# Nanobody design against the endonuclease VapC

Target: MIFIDTGFIVGLVDSNDQWHNHAASLVSKINNEKRVICNAVIIESLNTIGKRLGSEAIKQLYINLKENFIIYNENRALYDKAVSTQIKYGGKLSLADSIIIEIMKELNITKIVSFDHHFDNKEKIVRIAH

Starting nanobody: QVQLVESGGGLVQPGGSLRLSCAASGFTFMKYSMNWYRQVPGQGLEWVTSINDKGSKDYADSVKGRFTVSRDNPKSTVSLQMNSLKPEDTGVYYCMAILPDANKLIHWGQGTQVTVSS

Here is the predicted structure of the unmutated complex.
Amino acid sequence: MIFIDTGFIVGLVDSNDQWHNHAASLVSKINNEKRVICNAVIIESLNTIGKRLGSEAIKQLYINLKENFIIYNENRALYDKAVSTQIKYGGKLSLADSIIIEIMKELNITKIVSFDHHFDNKEKIVRIAH
Amino acid sequence: QVQLVESGGGLVQPGGSLRLSCAASGFTFMKYSMNWYRQVPGQGLEWVTSINDKGSKDYADSVKGRFTVSRDNPKSTVSLQMNSLKPEDTGVYYCMAILPDANKLIHWGQGTQVTVSS
């Protein structure tokens, strides 16, 4: 299993994104993997794509997220852990990044496809960006 | 239904050239990025090149300067000109499309074999 963050999804979907060709080059890293996202990733991706590309893109991205990914549904207990992780790192991680870290721990996922350097040097997480 | 059909593979000697073609159907070709990947024996699936809807191109370091990607939007085709071929270029070459407007995001062709051997 591999975790997928917002930056990769937005980069793949928006052909004008600075990461578009880079995201396309990483498709082989995820093609045969069980791909996991969470509600925080869905929220960020739809908000970003909606602002850039409009309503029809929101509709299609939401369908694609449901069809192509395993969706982890964060509960209160996970949010409690994520806030504690955010505090542990001095508030330098976003809540979304802290949620991702806690989901990866719970599911024993060690790999994330991300252009966000904040996942570097976090316990057993290996960031795939190349 | 989306279809990607690669052609133009074959046997060639080192230093030779081949031109691959990918015929696309079932979607509005000009709207989307097109990509070439290859499966090299003893290695995994490897990205080769991309061309976006605006014609912006990017290449893997291993092929830069030797391979040229192009697209013909009226014919719904993407092509890969491969020059100065090496034995390391041997593999199955796949066309890939990212289709955000479709239910399935990533679409692969069936592949075409390229063999570089003496």

The target was the tRNA(fMet)-specific endonuclease VapC from Methanobacteriaceae, and the site was a mostly helical surface. In the starting model, the nanobody's CDR1 and CDR2 met target S15, N16, H20 and N21. Its framework residues Y37, L45, W47 and W108 lay along the target helix from A24 to N31, while CDR3 reached target L12, V13, A24, V27, I63 and N64.

All structures and binding effects here were computed, and none was measured. Residues are numbered sequentially along each chain, without an antibody numbering scheme. Every change was made in the nanobody, and each round was built on and compared with the template, meaning the best design up to that point.

## Round 1: L105→Q / I106→L

Both changes were in CDR3, where L105 grazed target L12, N64 and N68, and I106 packed against target V27. Predicted affinity was much lower, and the starting design remained the template. The variant could not be placed on the target with confidence, so its contacts were uncertain. A polar glutamine may have been a poor neighbour for target L12, although the two changes were not tested separately.

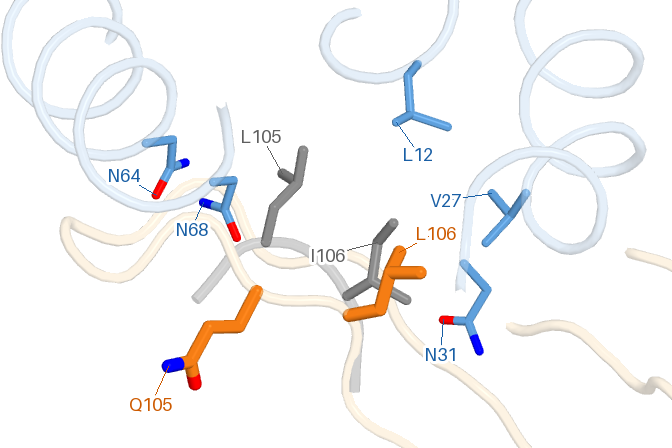
L105→Q / I106→L laid onto the earlier pose near target L12, V27 and N64, with old side chains gray, new ones orange and target residues blue. Dashes in these pictures mark polar contacts in a single prediction; the discussion ignores those that don't recur across predictions.

## Round 2: N103→I / L105→F

In CDR3, N103 rested on target I63, and L105 lay at the edge of target L12, N64 and N68. The variant was expected to be a far weaker binder and was dropped. No reliable pose emerged. The branched isoleucine or the larger phenyl ring may have disturbed the loop, but there were no dependable contacts to check this against.

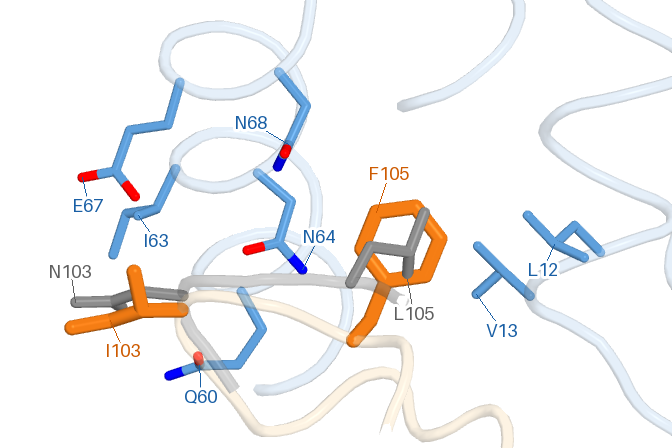
N103→I / L105→F near target L12, I63 and N64.

## Round 3: D53→N / D58→L

In CDR2, D53 hydrogen-bonded to target S15, and D58 packed against target N21. Predicted affinity increased, and the variant became the template.

N53 bonded to both target S15 and N16, and L58 covered target H22 as well as N21. The backbones of nanobody K31 and S56 gained bonds to target S15 and N21, respectively, while the bonds from K54 to target N16 and from the A102 backbone to target N64 were lost. An amide can both donate and accept hydrogen bonds, and leucine offers more packing surface than aspartate. Either could have helped, as could the removal of two negative charges.

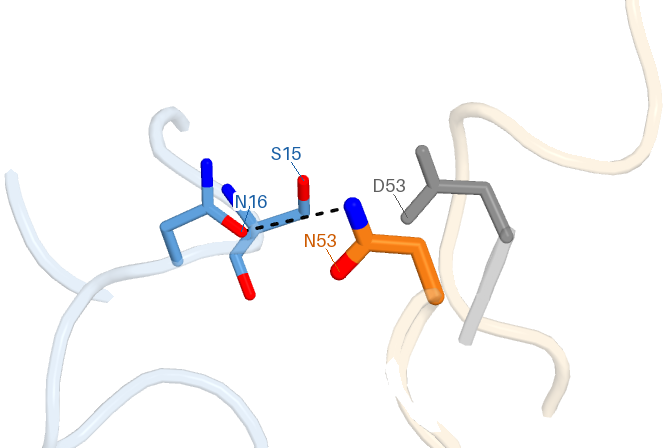
D53→N beside target S15 and N16.

## Round 4: P100→I / I106→L

CDR3 residue P100 packed on target V13, and I106 by now only brushed target V27. Predicted affinity was much higher, and both changes were carried forward.

I100 reached Q60 and L61 on another target helix, while L106 made only light contact with target L12 and V27. Nanobody I98 gained packing on target H20, and the W47 backbone bonded to target S28. Framework Y37 traded two hydrogen bonds to the target backbone for packing on V27. Replacing the rigid proline probably let an aliphatic side chain reach new surface, though a contribution from L106 could not be excluded.

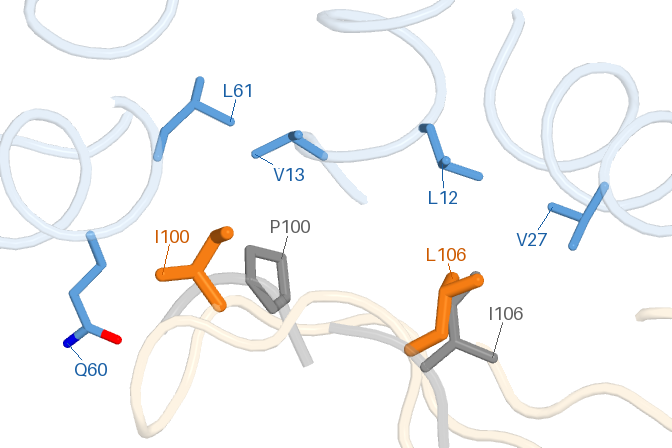
P100→I / I106→L among target V13, V27, Q60 and L61.

## Round 5: N52→D / S56→Q / I100→L

In CDR2, N52 just touched target N21, and S56 bonded to it through the backbone. In CDR3, I100 packed on target Q60 and L61. This variant was expected to be a stronger binder and became the new template.

D52 both packed against and hydrogen-bonded to target N21, while Q56 kept the backbone bond. L100 added target V13 and A57 to its contacts. A carboxylate is a good partner for an asparagine amide, and leucine seemed to fill the hydrophobic patch more fully, but their contributions were not separated.

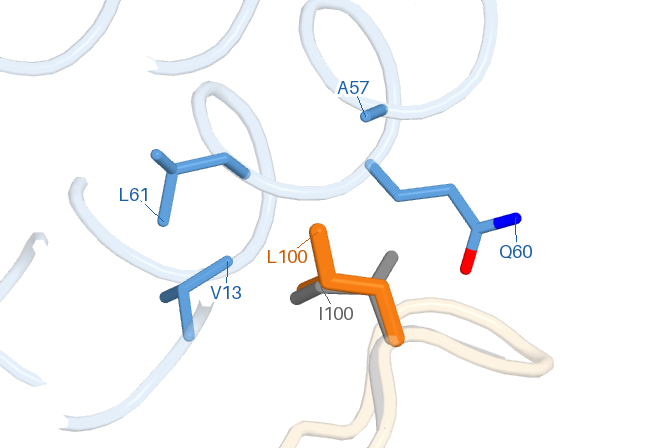
I100→L among target V13, A57, Q60 and L61.

## Round 6: Y32→K / D52→E / L105→Y

CDR1 residue Y32 grazed target S15, D52 bonded to target N21, and L105 now packed on target L12 and V13. Predicted affinity decreased sharply, so the template stayed. The model gave no trustworthy pose. The longer glutamate may have overshot its partner, or tyrosine may have fitted poorly where leucine had sat; the new charge at position 32 was another possibility.

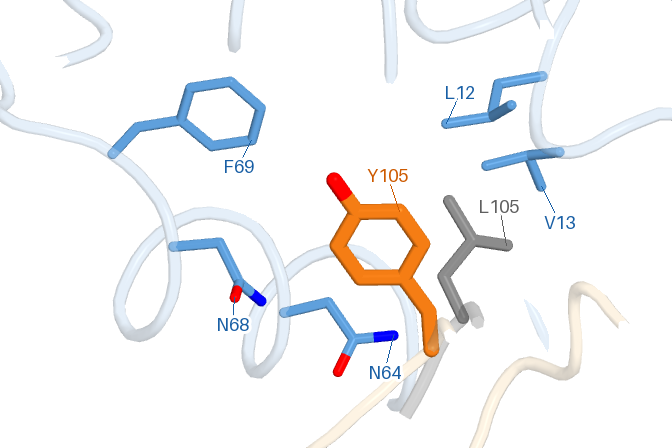
L105→Y near target L12, V13 and N64.

## Round 7: S33→I / D52→L

S33 in CDR1 and D52 in CDR2 each packed against and hydrogen-bonded to a target residue, H20 and N21 respectively. Predicted affinity was far lower, and neither change was kept. Both new side chains still packed on those partners, but neither could form the hydrogen bond, and nanobody N53 lost its bond to target N16. Covering polar target groups without pairing them was a likely cost.

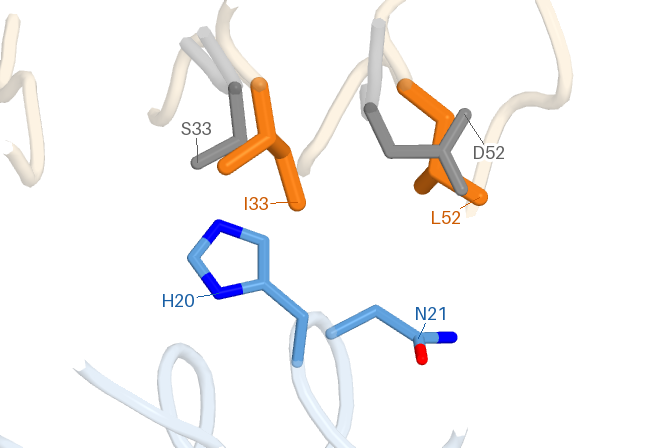
S33→I / D52→L against target H20 and N21.

## Round 8: L100→S / D101→N / A102→L

L100 packed on target V13, A57, Q60 and L61, while the backbones of D101 and A102 bonded to target Q60. The result was expected to be a much weaker binder and was set aside. S100 reached only target V13, N101 had no stable contact, and L102 merely skimmed Q60. Nanobody N103 also lost contacts with target I63 and N64, suggesting that CDR3 had loosened from this helix.

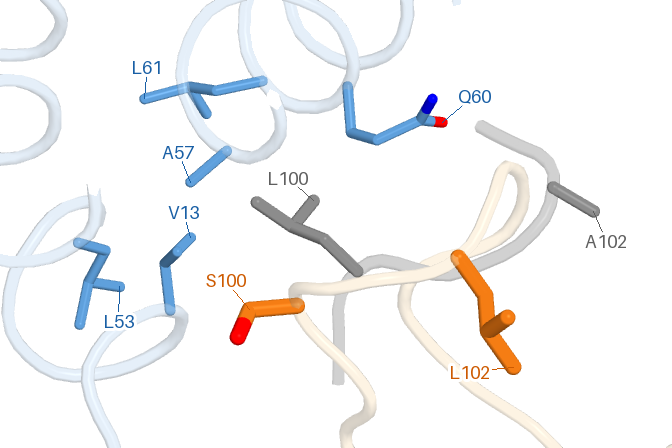
L100→S / A102→L near target V13, A57, Q60 and L61.

## Round 9: L100→W / D101→Y

L100 sat between target V13 and the helix carrying A57, Q60 and L61, and the D101 backbone bonded to Q60. Predicted affinity decreased greatly, leaving the template unchanged. W100 packed on target V13, L53 and A57 and formed bonds to the V13 backbone and to N64, but no longer packed on Q60 or L61. Y101 made only glancing contacts. The bulky rings probably shifted the loop, and the new bonds did not appear to compensate.

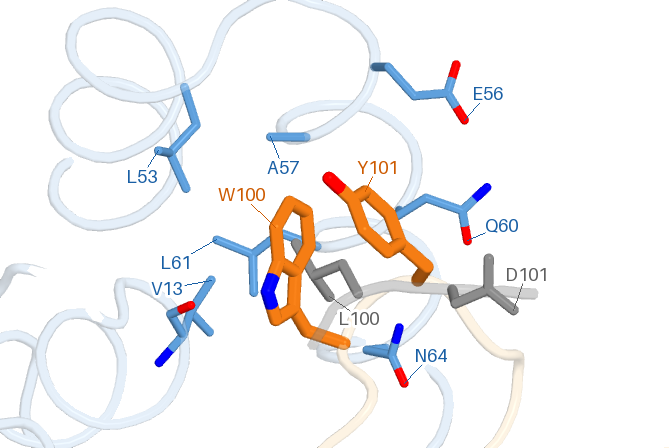
L100→W / D101→Y near target V13, L53, A57, Q60 and N64.

## Round 10: S33→T / D52→N / N103→L

S33 bonded to target H20 and D52 to target N21. N103 packed on target I63, with backbone bonds to Q60 and N64. Predicted affinity was much lower, and the variant was discarded. Its pose was too uncertain to interpret. Earlier templates had carried N52, so the added bulk at 33 or the leucine at 103 seemed likelier to have caused so large a loss.

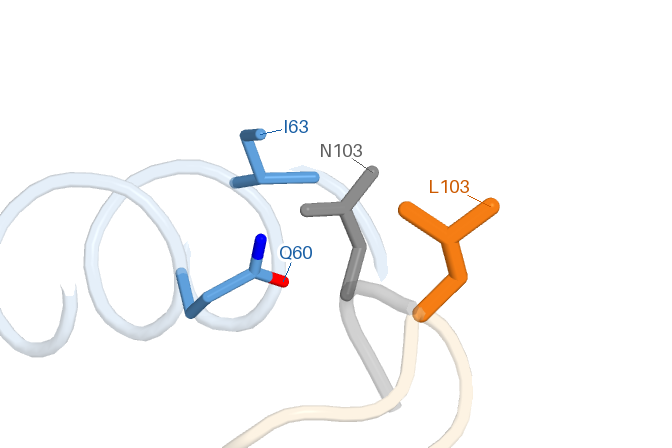
N103→L near target Q60 and I63.

## Round 11: N53→Q / L58→I / L100→S

N53 bonded to target N16, L58 packed on target N21 and H22, and L100 covered target V13, A57, Q60 and L61. A far weaker binder was predicted, and the template was retained. Q53 kept the bond and added packing on target S15, but I58 lost target H22 and S100 again touched only V13. As in round 8, serine seemed too small and polar for this patch, although it was never tested alone.

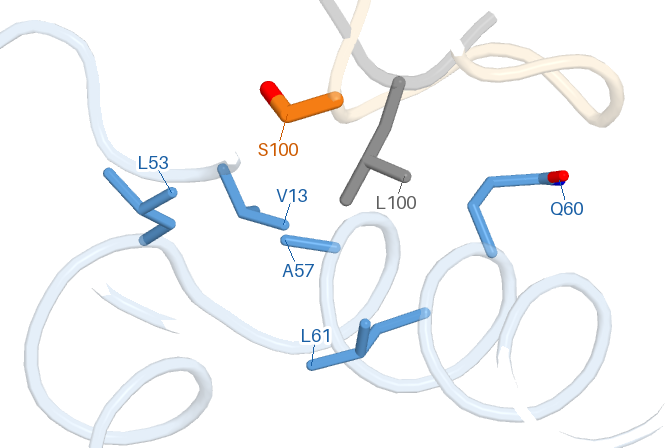
L100→S near target V13, A57, Q60 and L61.

## Round 12: L58→Y / L106→I

L58 lay against target N21 and H22, and L106 lightly touched target L12 and V27. Predicted affinity decreased steeply, and the changes were dropped. Y58 gained a hydrogen bond to target N21 but lost H22, while I106 packed on V27. Framework Y37 and W47 reverted toward their contacts from before round 4, and D52 lost its packing on target N21. The local gains may have come at the cost of the nanobody's overall seating.

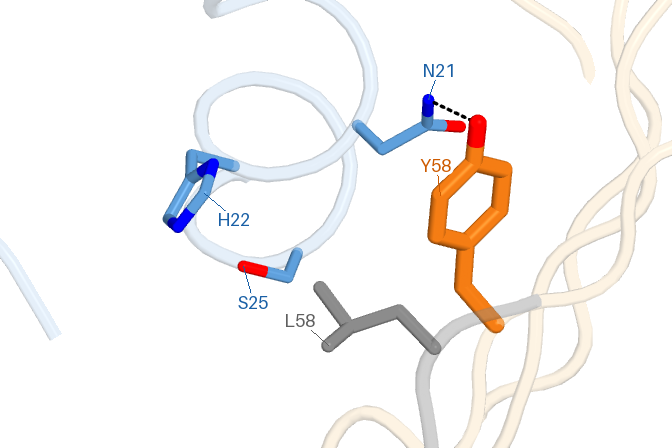
L58→Y beside target N21, H22 and S25.

## Round 13: Y32→F / L105→D

Y32 made slight contact with target S15, and L105 packed on target L12 and V13. The variant was expected to be a much weaker binder and was not kept. No dependable binding geometry was found. Placing a carboxylate against two hydrophobic side chains was a plausible cause, though the loss of the tyrosine hydroxyl could also have mattered.

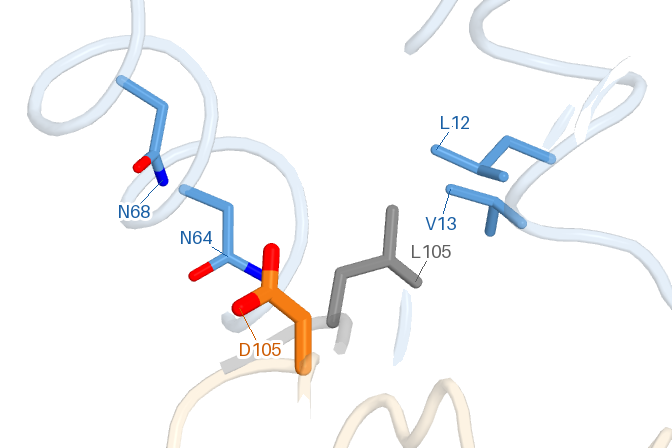
L105→D near target L12, V13 and N64.

## Round 14: S33→M / I51→F

S33 bonded to and packed on target H20, while I51 in CDR2 only brushed target N21. Predicted affinity was far lower, so the template stood. M33 packed on target H20 and N21 without a hydrogen bond, and F51 had no lasting target contact. Nanobody W47, N53 and D101 each lost a bond to the target. The larger side chains may have crowded the interface or distorted CDR2.

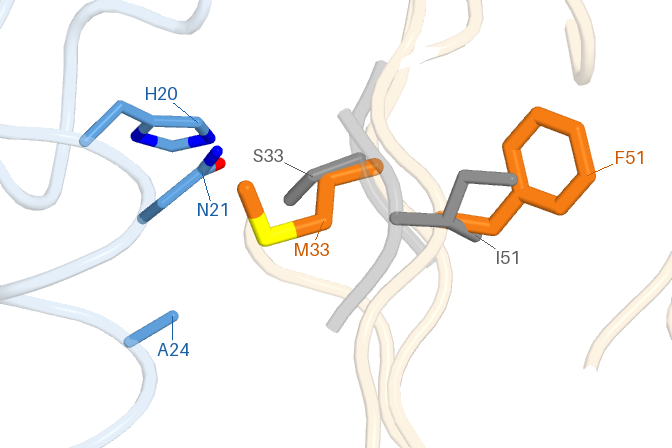
S33→M / I51→F near target H20, N21 and A24.

## Round 15: S33→G / N103→G

S33 hydrogen-bonded to target H20, and N103 packed on target I63 while its backbone bonded to Q60 and N64. Predicted affinity was essentially unchanged, and the template was kept.

G33 only grazed target S15 and H20. G103 lost the packing but preserved both backbone bonds, although the neighbouring D101 lost its bond to target Q60. Neither original side chain therefore seemed essential. Small size may have mattered more than hydrogen bonding at 33, and the backbone more than the side chain at 103.

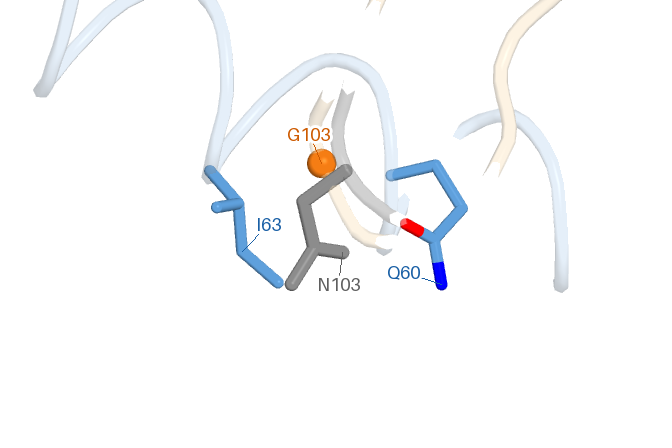
N103→G beside target Q60 and I63.

## Round 16: Y32→F / L58→Q

Y32 lay at the fringe of target S15, and L58 packed on target N21 and H22. Predicted affinity decreased by a wide margin, and the variant was dropped. F32 made the same light contact as tyrosine, whereas Q58 kept only N21. Nanobody Y37, W47 and D52 also lost contacts. Like isoleucine and tyrosine, glutamine failed to pack on target H22, suggesting that leucine's shape mattered, though Y32→F could have contributed.

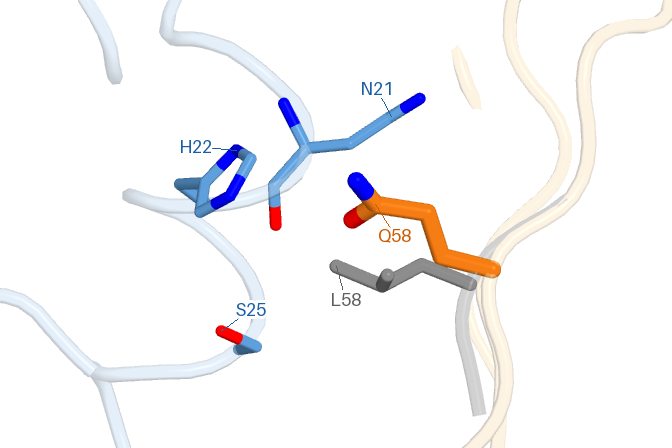
L58→Q beside target N21, H22 and S25.

## Round 17: S50→P / L100→Y

S50 in CDR2 skimmed target N21 and A24, and L100 packed on target V13, A57, Q60 and L61. This design was expected to be a far weaker binder and did not replace the template. P50 packed on target N21. Y100, like tryptophan earlier, reached target L53 but gave up Q60 and L61. The ring probably fitted poorly, and proline may also have strained the start of CDR2.

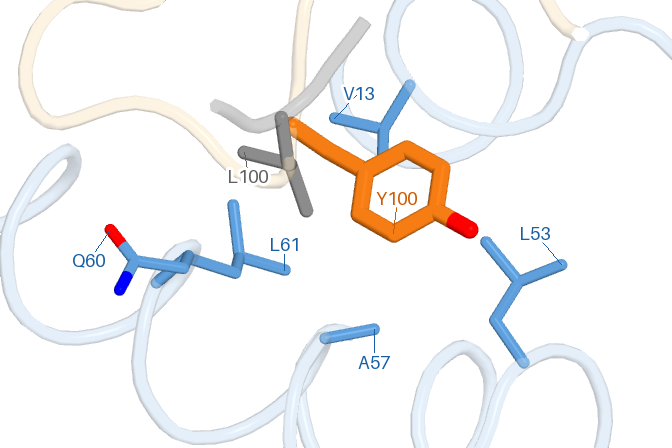
L100→Y among target V13, L53, A57, Q60 and L61.

## Round 18: I98→T / N103→G

In CDR3, I98 packed on target L12, H20 and A24, and N103 contacted target Q60, I63 and N64. Predicted affinity was much lower, and the template remained. T98 kept target L12 and bonded to H20, but lost its packing on H20 and A24. G103 this time made only faint contacts. Because glycine at 103 had been tolerated in round 15, the smaller, more polar threonine was the likelier cause.

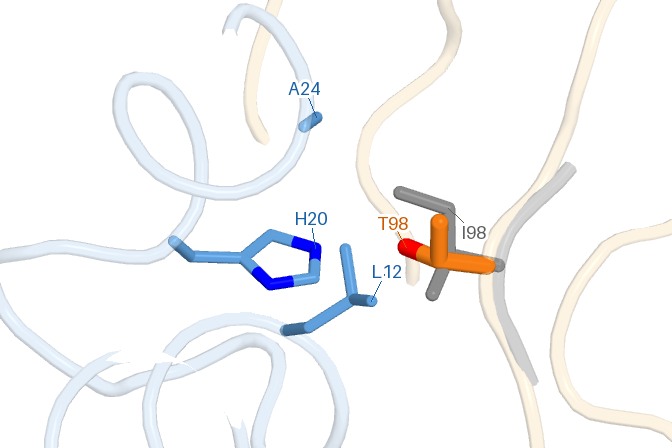
I98→T among target L12, H20 and A24.

## The best design

The best design came from round 5 and carried N52→D / D53→N / S56→Q / D58→L / P100→L / I106→L. Its predicted affinity was much higher than that of the start, and its interface was modelled with confidence.

Final nanobody: QVQLVESGGGLVQPGGSLRLSCAASGFTFMKYSMNWYRQVPGQGLEWVTSIDNKGQKLYADSVKGRFTVSRDNPKSTVSLQMNSLKPEDTGVYYCMAILLDANKLLHWGQGTQVTVSS

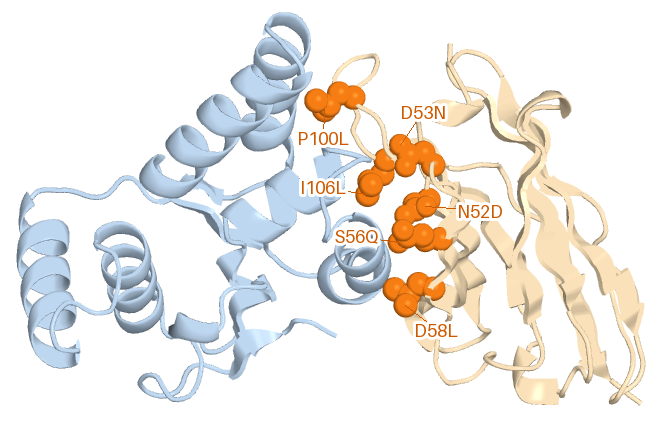
The final complex, with the target pale blue, the nanobody pale orange and the side chains that differ from the start as orange spheres.

## What this target wants from a binder

The predictions favored medium-sized aliphatic side chains in CDR3: I98 against target L12, H20 and A24; L100 against target V13, A57, Q60 and L61; and L105 against target L12 and V13. The backbone of nanobody residues 101–103 bonded to target Q60 and N64, while framework Y37, L45 and W47 held the target helix from A24 to S28.

On the polar side of the site, the predictions favored a small residue at nanobody position 33 facing target H20, D52 paired with target N21, and N53 paired with target N16. Leucine at 58 was the only residue tried there that packed on both target N21 and H22.

The predictions argued against serine or aromatic rings at 100, polar or aromatic replacements at 105, threonine at 98, anything larger than serine at 33, and isoleucine or leucine at 103. Extra hydrogen bonds did not rescue variants that had lost packing. Since every round combined changes, these preferences for single positions remained inferences.